Side-chain requirements of a minibinder against limonene-1,2-epoxide hydrolase

The target is limonene-1,2-epoxide hydrolase, a bacterial enzyme. Its sequence is: MIEIKSPAVEQWFECWNSGNIEDLPIADDFTHTSPFGTIEGKKRYLEIVAKNKQDFLGNTLIVTKQITEGTHVCVQFEQSNKNTGLEMTVCEWYELEGDVIKSIRSFYNIGNAEITG

The starting design is a 70-residue, three-helix minibinder: MRLTEEEKEEIFELMMERAEDFLEETGYDEEQVGKFIREQIDRWNFVDLEEAKRFAEKNFGSFLFFLLIR

Co-folded model of the target and the binder:
């Protein structure tokens, strides 16, 4: 994994890789957008994540590329899940506000993931 | 000796039923979630329906990881 220059983005990946979602460095009005929709608000986001926390077990995120300019960070990482065999390449845009992440937009190809037993 | 189309549809219905609360909670697009789930089921190499159902139930949440906001 390459070194992540933004402390907030580094903490984001560290929290997900360790399962410590309560320390996610996100703004109160944080938004997360994926191909399936947008979740608004830190409280709502964390409630959804906490309710489904056990479902994140077994995922490994390895950052392979990073570009930072001003308050914007773009990261490419490989995501794999050893329990299901899921593997995918993800590209994410982060917008920073001070020491926290204001928003994330995630891009990935839904059709490239393969899940084996 | 892959699953039949009827067996795949049974698994799809199981997974969409289990996803109901998640879809309501997140507001995510049901059609896109369904398309994703069908594409995953189509890639499975199970030969036994009951084995495939156990796999789906055990790992249901991991399929939704893309849909959650990691």

The site comprises a largely hydrophobic pocket around target His32, a helical stretch from Arg44 to Phe56, and loops bearing Phe36, Asn83 and Ile110. All structures and effects described here come from computational prediction, and none is measured. Each step mutates the running best, which stays unchanged unless the mutations are carried forward. Mutated positions belong to the binder, and their contact partners to the target.

1. Phenylalanine 66 to proline and arginine 70 to valine alter the binder's C-terminal end. The phenylalanine rests against target Met88 and Tyr108, while the arginine lies by Trp12 and Trp16 and pairs with Glu92. Per the model, the mutations probably boost affinity, and both are carried forward. Pro66 meets target Asn59, and Val70 nestles among Phe77, Gln79, Val90 and Tyr108. Compact apolar residues may suit the pocket, though neither mutation can be credited alone.

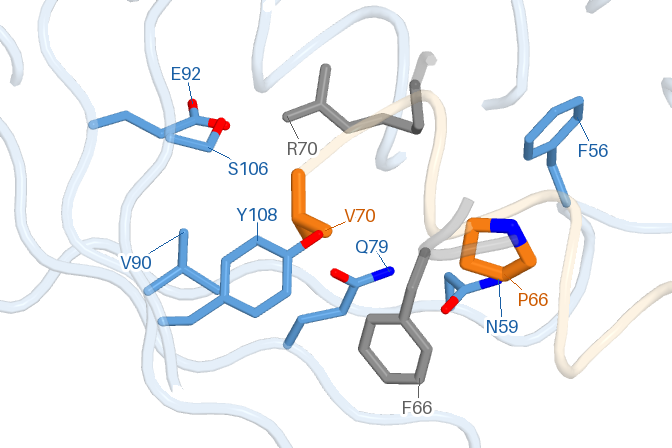
Arginine 70 to valine and phenylalanine 66 to proline, with old side chains gray, new ones orange, and target residues including Asn59, Val90 and Glu92 blue. Only one of the repeated predictions is pictured each time, with dashes for its possible hydrogen bonds; a bond that most other predictions lack is treated as absent in the text.

2. Glutamate 25 to alanine replaces a salt-bridge partner of target Lys51, and leucine 68 to phenylalanine a neighbor of Ile48 and Val49. By the model's reckoning, the variant is a weaker binder than the running best. The binder shifts, and Phe68 lies against target Phe36. The lost charge pair or the bulkier ring could be responsible.

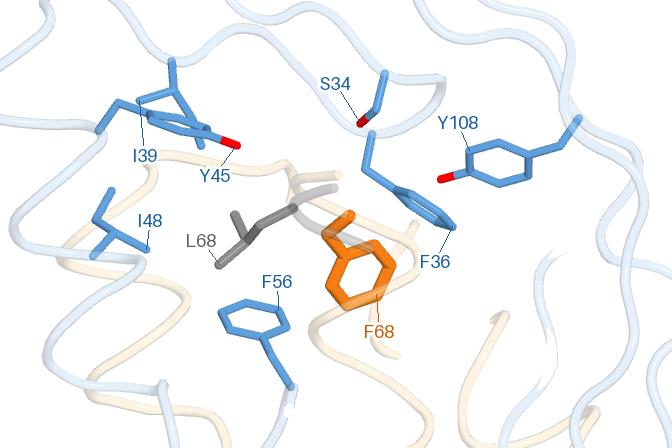
Leucine 68 to phenylalanine, with target Phe36, Tyr45 and Ile48.

3. Asparagine 59 to threonine changes a contact with target Thr84, and valine 70 to histidine changes the pocket residue beside Val90. Our calculations indicate that the pair disfavors complex formation. In a shifted pose, Thr59 has no lasting partner and His70 meets Trp16 and Leu61, perhaps because its larger, polar ring cannot occupy valine's niche.

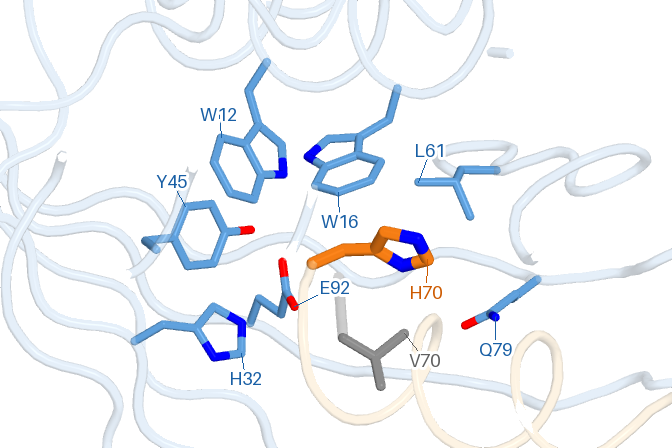
Valine 70 to histidine, with target Trp16, His32 and Leu61.

4. Arginine 43 to asparagine accompanies valine 70 to tyrosine. The arginine only grazes target Glu87, whereas the valine sits against Phe77 and Val90. The binder bearing both is predicted to underperform the running best. Asn43 hydrogen-bonds to the Ala113 backbone, and Tyr70 to target Asn59. Like histidine, tyrosine lies toward Trp16, suggesting that new bonds do not replace valine's fit.

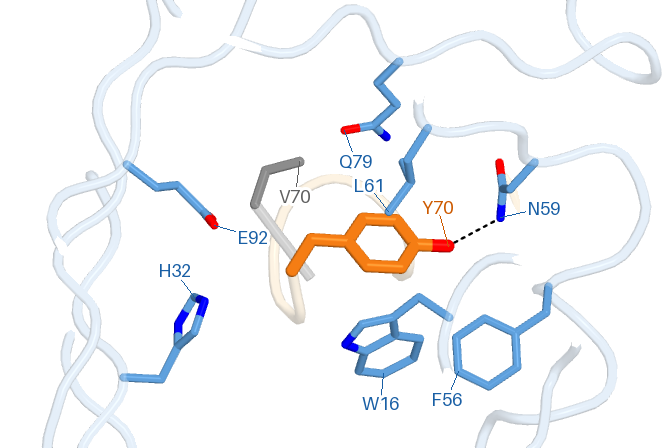
Valine 70 to tyrosine, with target Trp16, Phe56 and Asn59.

5. Tyrosine 28 to leucine replaces a ring covering target Phe36, Gly37 and Ile39, while leucine 68 to tyrosine changes the residue against Ile48 and Val49. Per the model, affinity probably falls sharply. The binder cannot be placed reliably, so no new contacts are available to explain the loss.

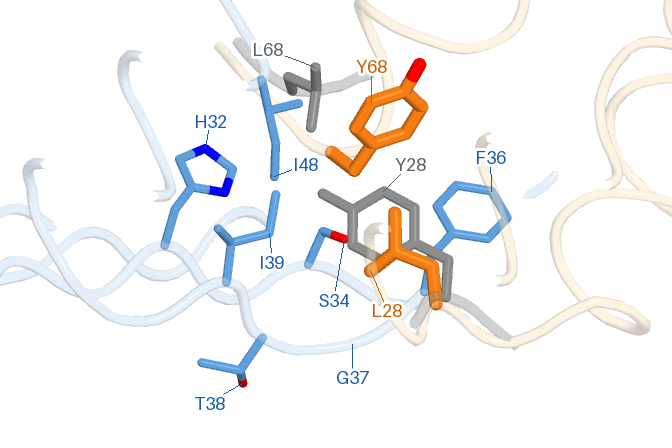
Leucine 68 to tyrosine and tyrosine 28 to leucine, with target Phe36, Ile39 and Ile48.

6. Glutamate 39 to aspartate and asparagine 59 to histidine alter contacts with target Gly111 and Thr84, respectively. By the model's reckoning, this variant binds more weakly than the running best. Asp39 loses steady contact, plausibly through shorter reach, and His59 only brushes Asn83 and Thr84.

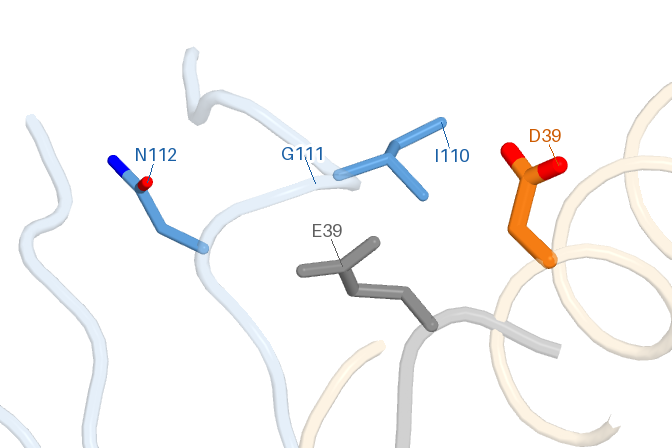
Glutamate 39 to aspartate, with target Ile110, Gly111 and Asn112.

7. Glutamate 25 to glutamine neutralizes the partner of target Lys51, and serine 62 to proline removes a hydroxyl bonded to the Asp55 backbone. Our calculations indicate that the pair is roughly neutral toward complex formation, and it is not kept. The pose shifts, with Gln25 hydrogen-bonding to Asn52 and Pro62 scarcely reaching Asp55. One bond may offset the other.

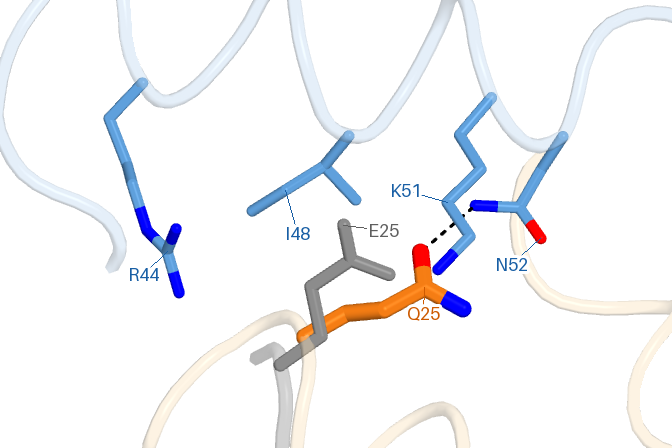
Glutamate 25 to glutamine, with target Arg44, Lys51 and Asn52.

8. Glutamate 25 to glutamine, again opposite target Lys51, now joins phenylalanine 36 to leucine, which removes a ring touching target Phe36, Leu86 and Met88. The resulting binder is predicted to underperform the running best. Gln25 again bonds to Asn52 in a shifted pose, while Leu36 touches target Phe36 and Ile110. Lost aromatic packing is a plausible cause.

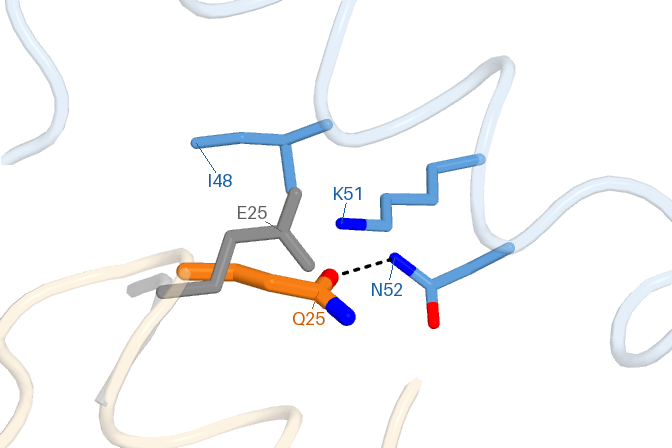
Glutamate 25 to glutamine, with target Ile48, Lys51 and Asn52.

9. Glutamate 25 to glutamine is paired with asparagine 59 to lysine, changing the partners of target Lys51 and Thr84. Per the model, the pair probably boosts affinity, and both mutations are carried forward. Gln25 bonds to Asn52, Lys59 bonds to the Asn83 backbone, and in the shifted pose binder Arg18 pairs with Asp55. Since glutamine's earlier pairings bring no gain, lysine's reach likely contributes.

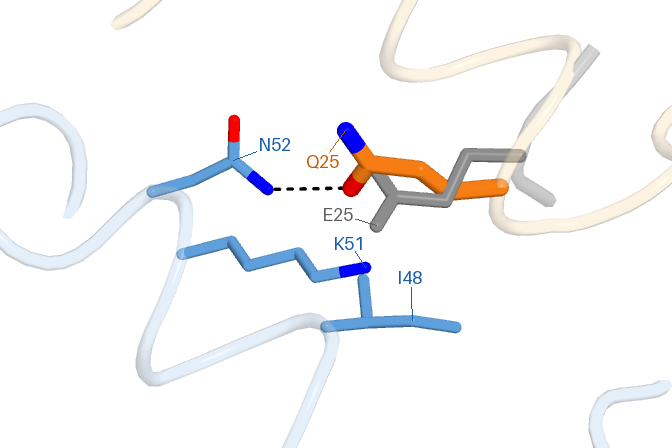
Glutamate 25 to glutamine, beside target Ile48, Lys51 and Asn52.

10. Tryptophan 44 to leucine and phenylalanine 55 to tyrosine alter two rings that touch target Ile115. By the model's reckoning, the variant is a much weaker binder than the running best. Leu44 merely skims Thr84, and Tyr55 bonds to that residue's backbone. Neither retains Ile115, suggesting that covering this hydrophobic side chain matters.

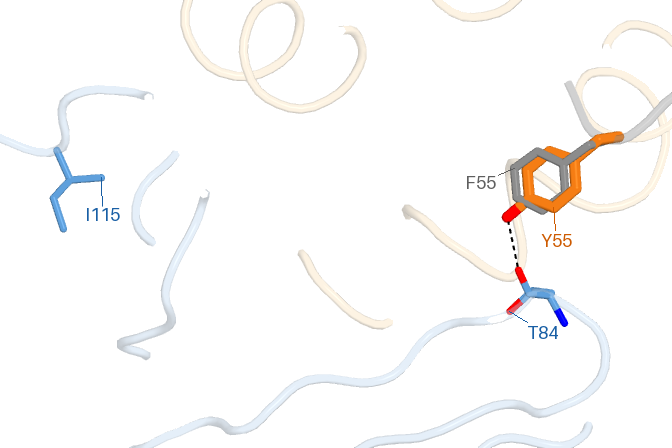
Phenylalanine 55 to tyrosine, with target Thr84 and Ile115.

11. Phenylalanine 36 to valine shrinks the residue against target Phe36 and Ile110, and serine 62 to asparagine enlarges one hydrogen-bonded to Asp55. Our calculations indicate that the pair strongly disfavors complex formation. Val36 loses Ile110, Asn62 hardly meets Asp55, and binder Arg18 loses its salt bridge. Both packing and polar anchoring appear to suffer.

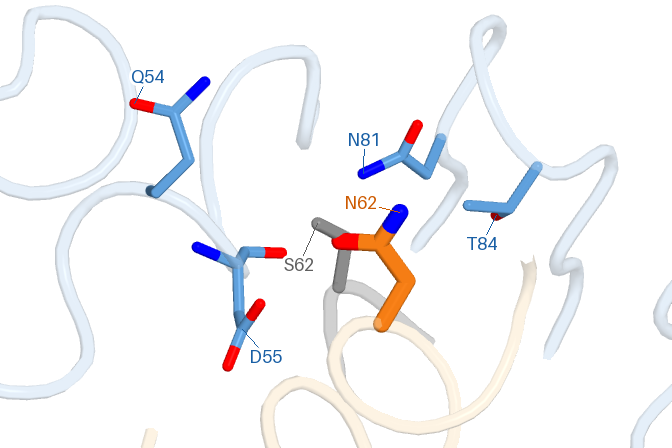
Serine 62 to asparagine, with target Gln54 and Asp55.

12. Arginine 43 to valine replaces a side chain bonded to the target Gly111 backbone, and leucine 67 to arginine one lying on Met88 and Tyr108. The binder bearing both is expected to underperform the running best. Val43 disengages, while Arg67 keeps leucine's partners. The cost may lie in the lost bond or in placing charge on an apolar patch.

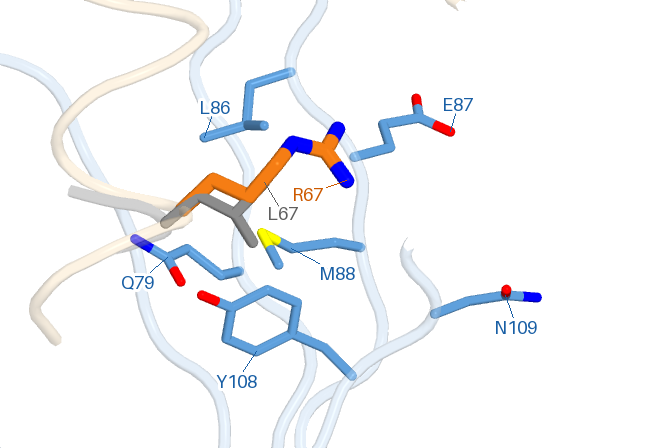
Leucine 67 to arginine, with target Met88 and Tyr108.

13. Glutamine 25 to histidine changes the partner of target Asn52, and tyrosine 28 to threonine removes the ring over target Phe36, Gly37 and Ile39. Per the model, affinity probably drops steeply. His25 bonds to Lys51 instead, and Thr28 retains only target Phe36. Together with step 5, this suggests that the loop needs a broad ring against it.

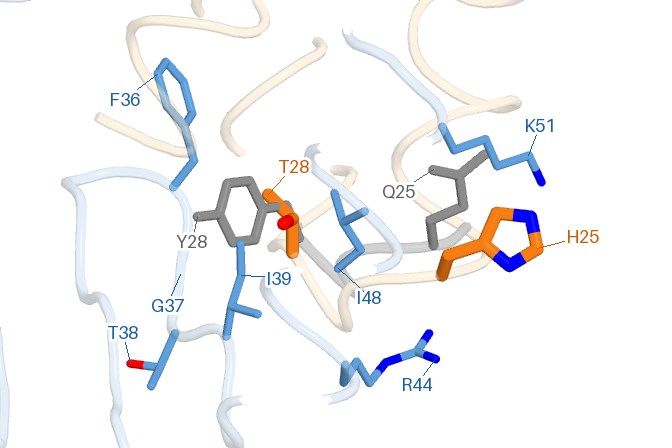
Glutamine 25 to histidine and tyrosine 28 to threonine, with target Phe36, Ile39 and Lys51.

14. Leucine 67 to methionine and leucine 68 to tyrosine alter adjacent residues, the first on target Met88 and Tyr108, the second now on target Phe36. By the model's reckoning, the variant binds far more weakly. Both positions keep their partners, but binder Ile69 loses Ile39. As in steps 2 and 5, a ring at position 68 may be too bulky.

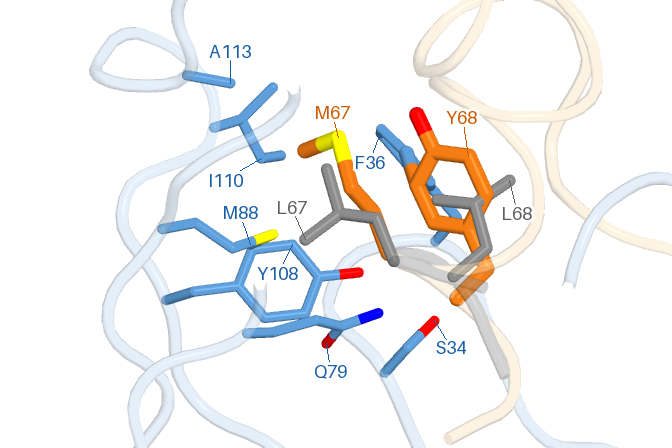
Leucine 67 to methionine and leucine 68 to tyrosine, with target Phe36, Met88 and Tyr108.

15. Threonine 26 to lysine replaces a small residue against target Ile39 and Ile48, and lysine 59 to methionine removes the amine bonded to Asn83. Our calculations indicate that complex formation is strongly disfavored. The binder shifts, Lys26 bonding to Asn52 and Met59 meeting Ile110. A long, charged residue probably fits poorly against the two isoleucines, and losing Asn83 may add to the cost.

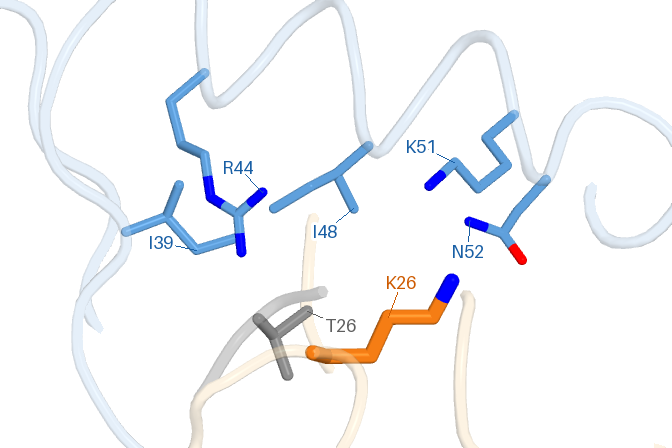
Threonine 26 to lysine, with target Ile39, Ile48 and Asn52.

16. Glutamate 39 to valine alters a marginal contact with target Ile110, while isoleucine 69 to valine trims a residue set among Ile39, Tyr45 and Phe56. This binder is predicted to fall far below the running best. Val39 has no stable partner, and Val69 keeps its backbone bonds but packs against Phe56 alone, probably underfilling its space.

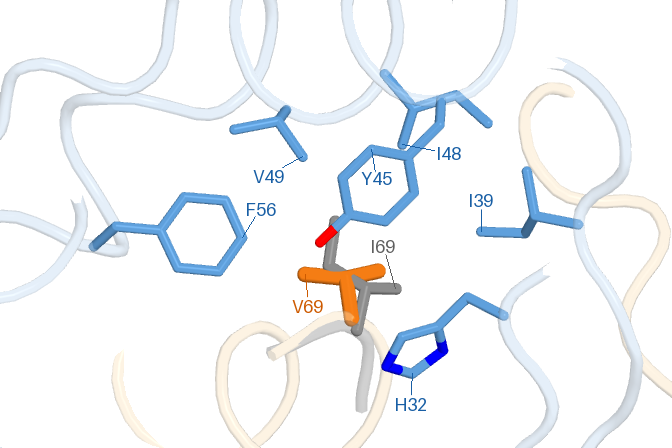
Isoleucine 69 to valine, with target Ile39, Tyr45 and Phe56.

17. Arginine 18 to glycine and glutamine 40 to glutamate replace, respectively, a salt-bridge partner of target Asp55 and a hydrogen-bond partner of the Ile110 backbone. Per the model, they probably lower affinity greatly. Neither new residue holds a contact. The missing bonds may explain this, and glycine could also loosen the first helix.

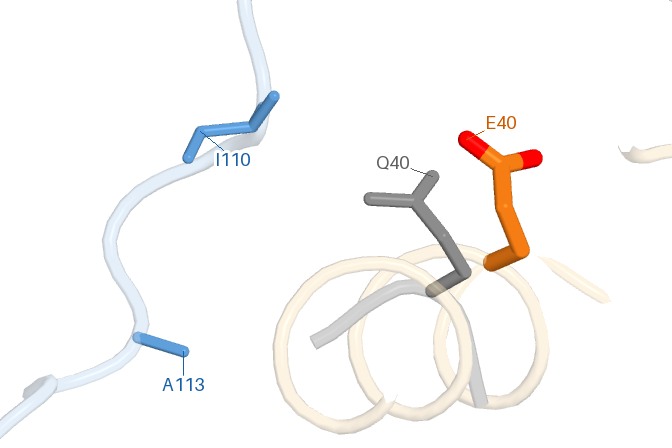
Glutamine 40 to glutamate, with target Ile110 and Ala113.

18. Glutamine 40 to alanine and lysine 59 to tyrosine replace side chains bonded to the target backbone at Ile110 and Asn83. By the model's reckoning, the variant is a stronger binder than the running best, and both mutations are carried forward. Ala40 rests on Ile110 and Tyr59 on Asn83, while binder Phe36 gains Tyr108 and binder Trp44 gains Leu86. Closer packing seems to outweigh the lost bonds.

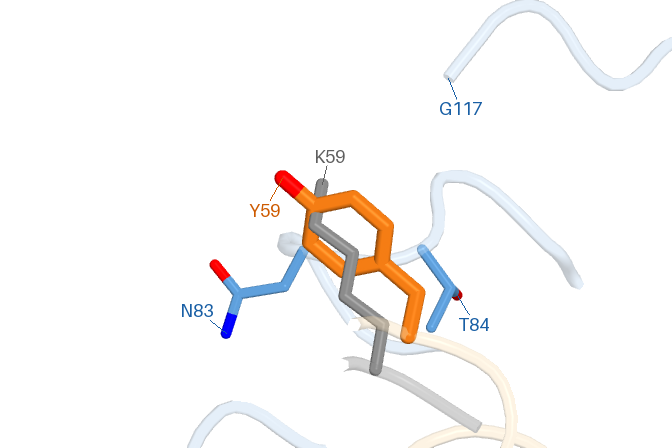
Lysine 59 to tyrosine, with target Asn83 and Thr84.

19. Glutamate 6 to alanine changes a residue without a steady target partner, and glutamate 39 to asparagine one lying against Ile110. The binder bearing both is predicted to underperform the running best by a wide margin. Ala6 remains unengaged, and Asn39 only grazes Ile110 and Gly111. Shorter reach may again matter, though the contacts scarcely explain so large a loss.

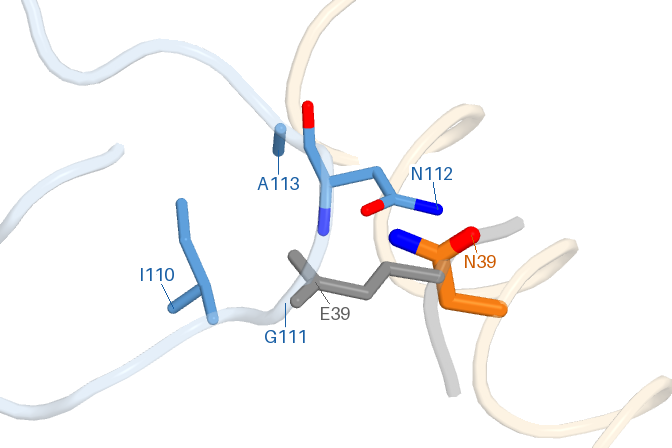
Glutamate 39 to asparagine, with target Ile110 and Gly111.

The overall best design emerges from step 18 and carries Gln25, Ala40, Tyr59, Pro66 and Val70. Its interface is confidently modelled, and it is predicted to bind far better than the start. Its sequence is: MRLTEEEKEEIFELMMERAEDFLEQTGYDEEQVGKFIREAIDRWNFVDLEEAKRFAEKYFGSFLFPLLIV

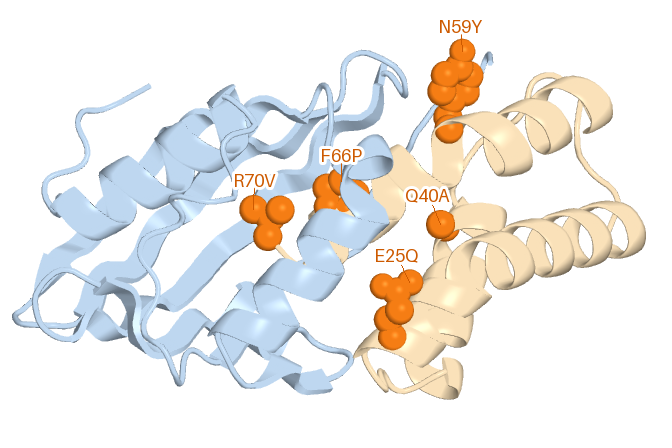
The final complex, with the target pale blue, the binder pale orange, and side chains that differ from the start as orange spheres.

The predictions favor a binder that fills the pocket with a compact, nonaromatic end comprising Pro66, Leu67, Leu68, Ile69 and Val70. Outside the pocket they favor rings: binder Tyr28 and Phe36 against target Phe36, and binder Trp44 and Phe55 against target Ile115. Along the target's helical stretch, the preferred arrangement places binder Thr26 on Ile48, Gln25 at Asn52, and Arg18 and Ser62 at Asp55. Position 59 fares best with a side chain that engages target Asn83, as lysine and tyrosine do, while binder Glu39 and a small Ala40 suit target Ile110.

Because the mutations come in pairs, these individual preferences remain inferences. With that caveat, the predictions argue against rings at binder positions 68 and 70, long cationic residues at 26 and 67, and smaller side chains at 28, 36, 39, 43, 44 and 69.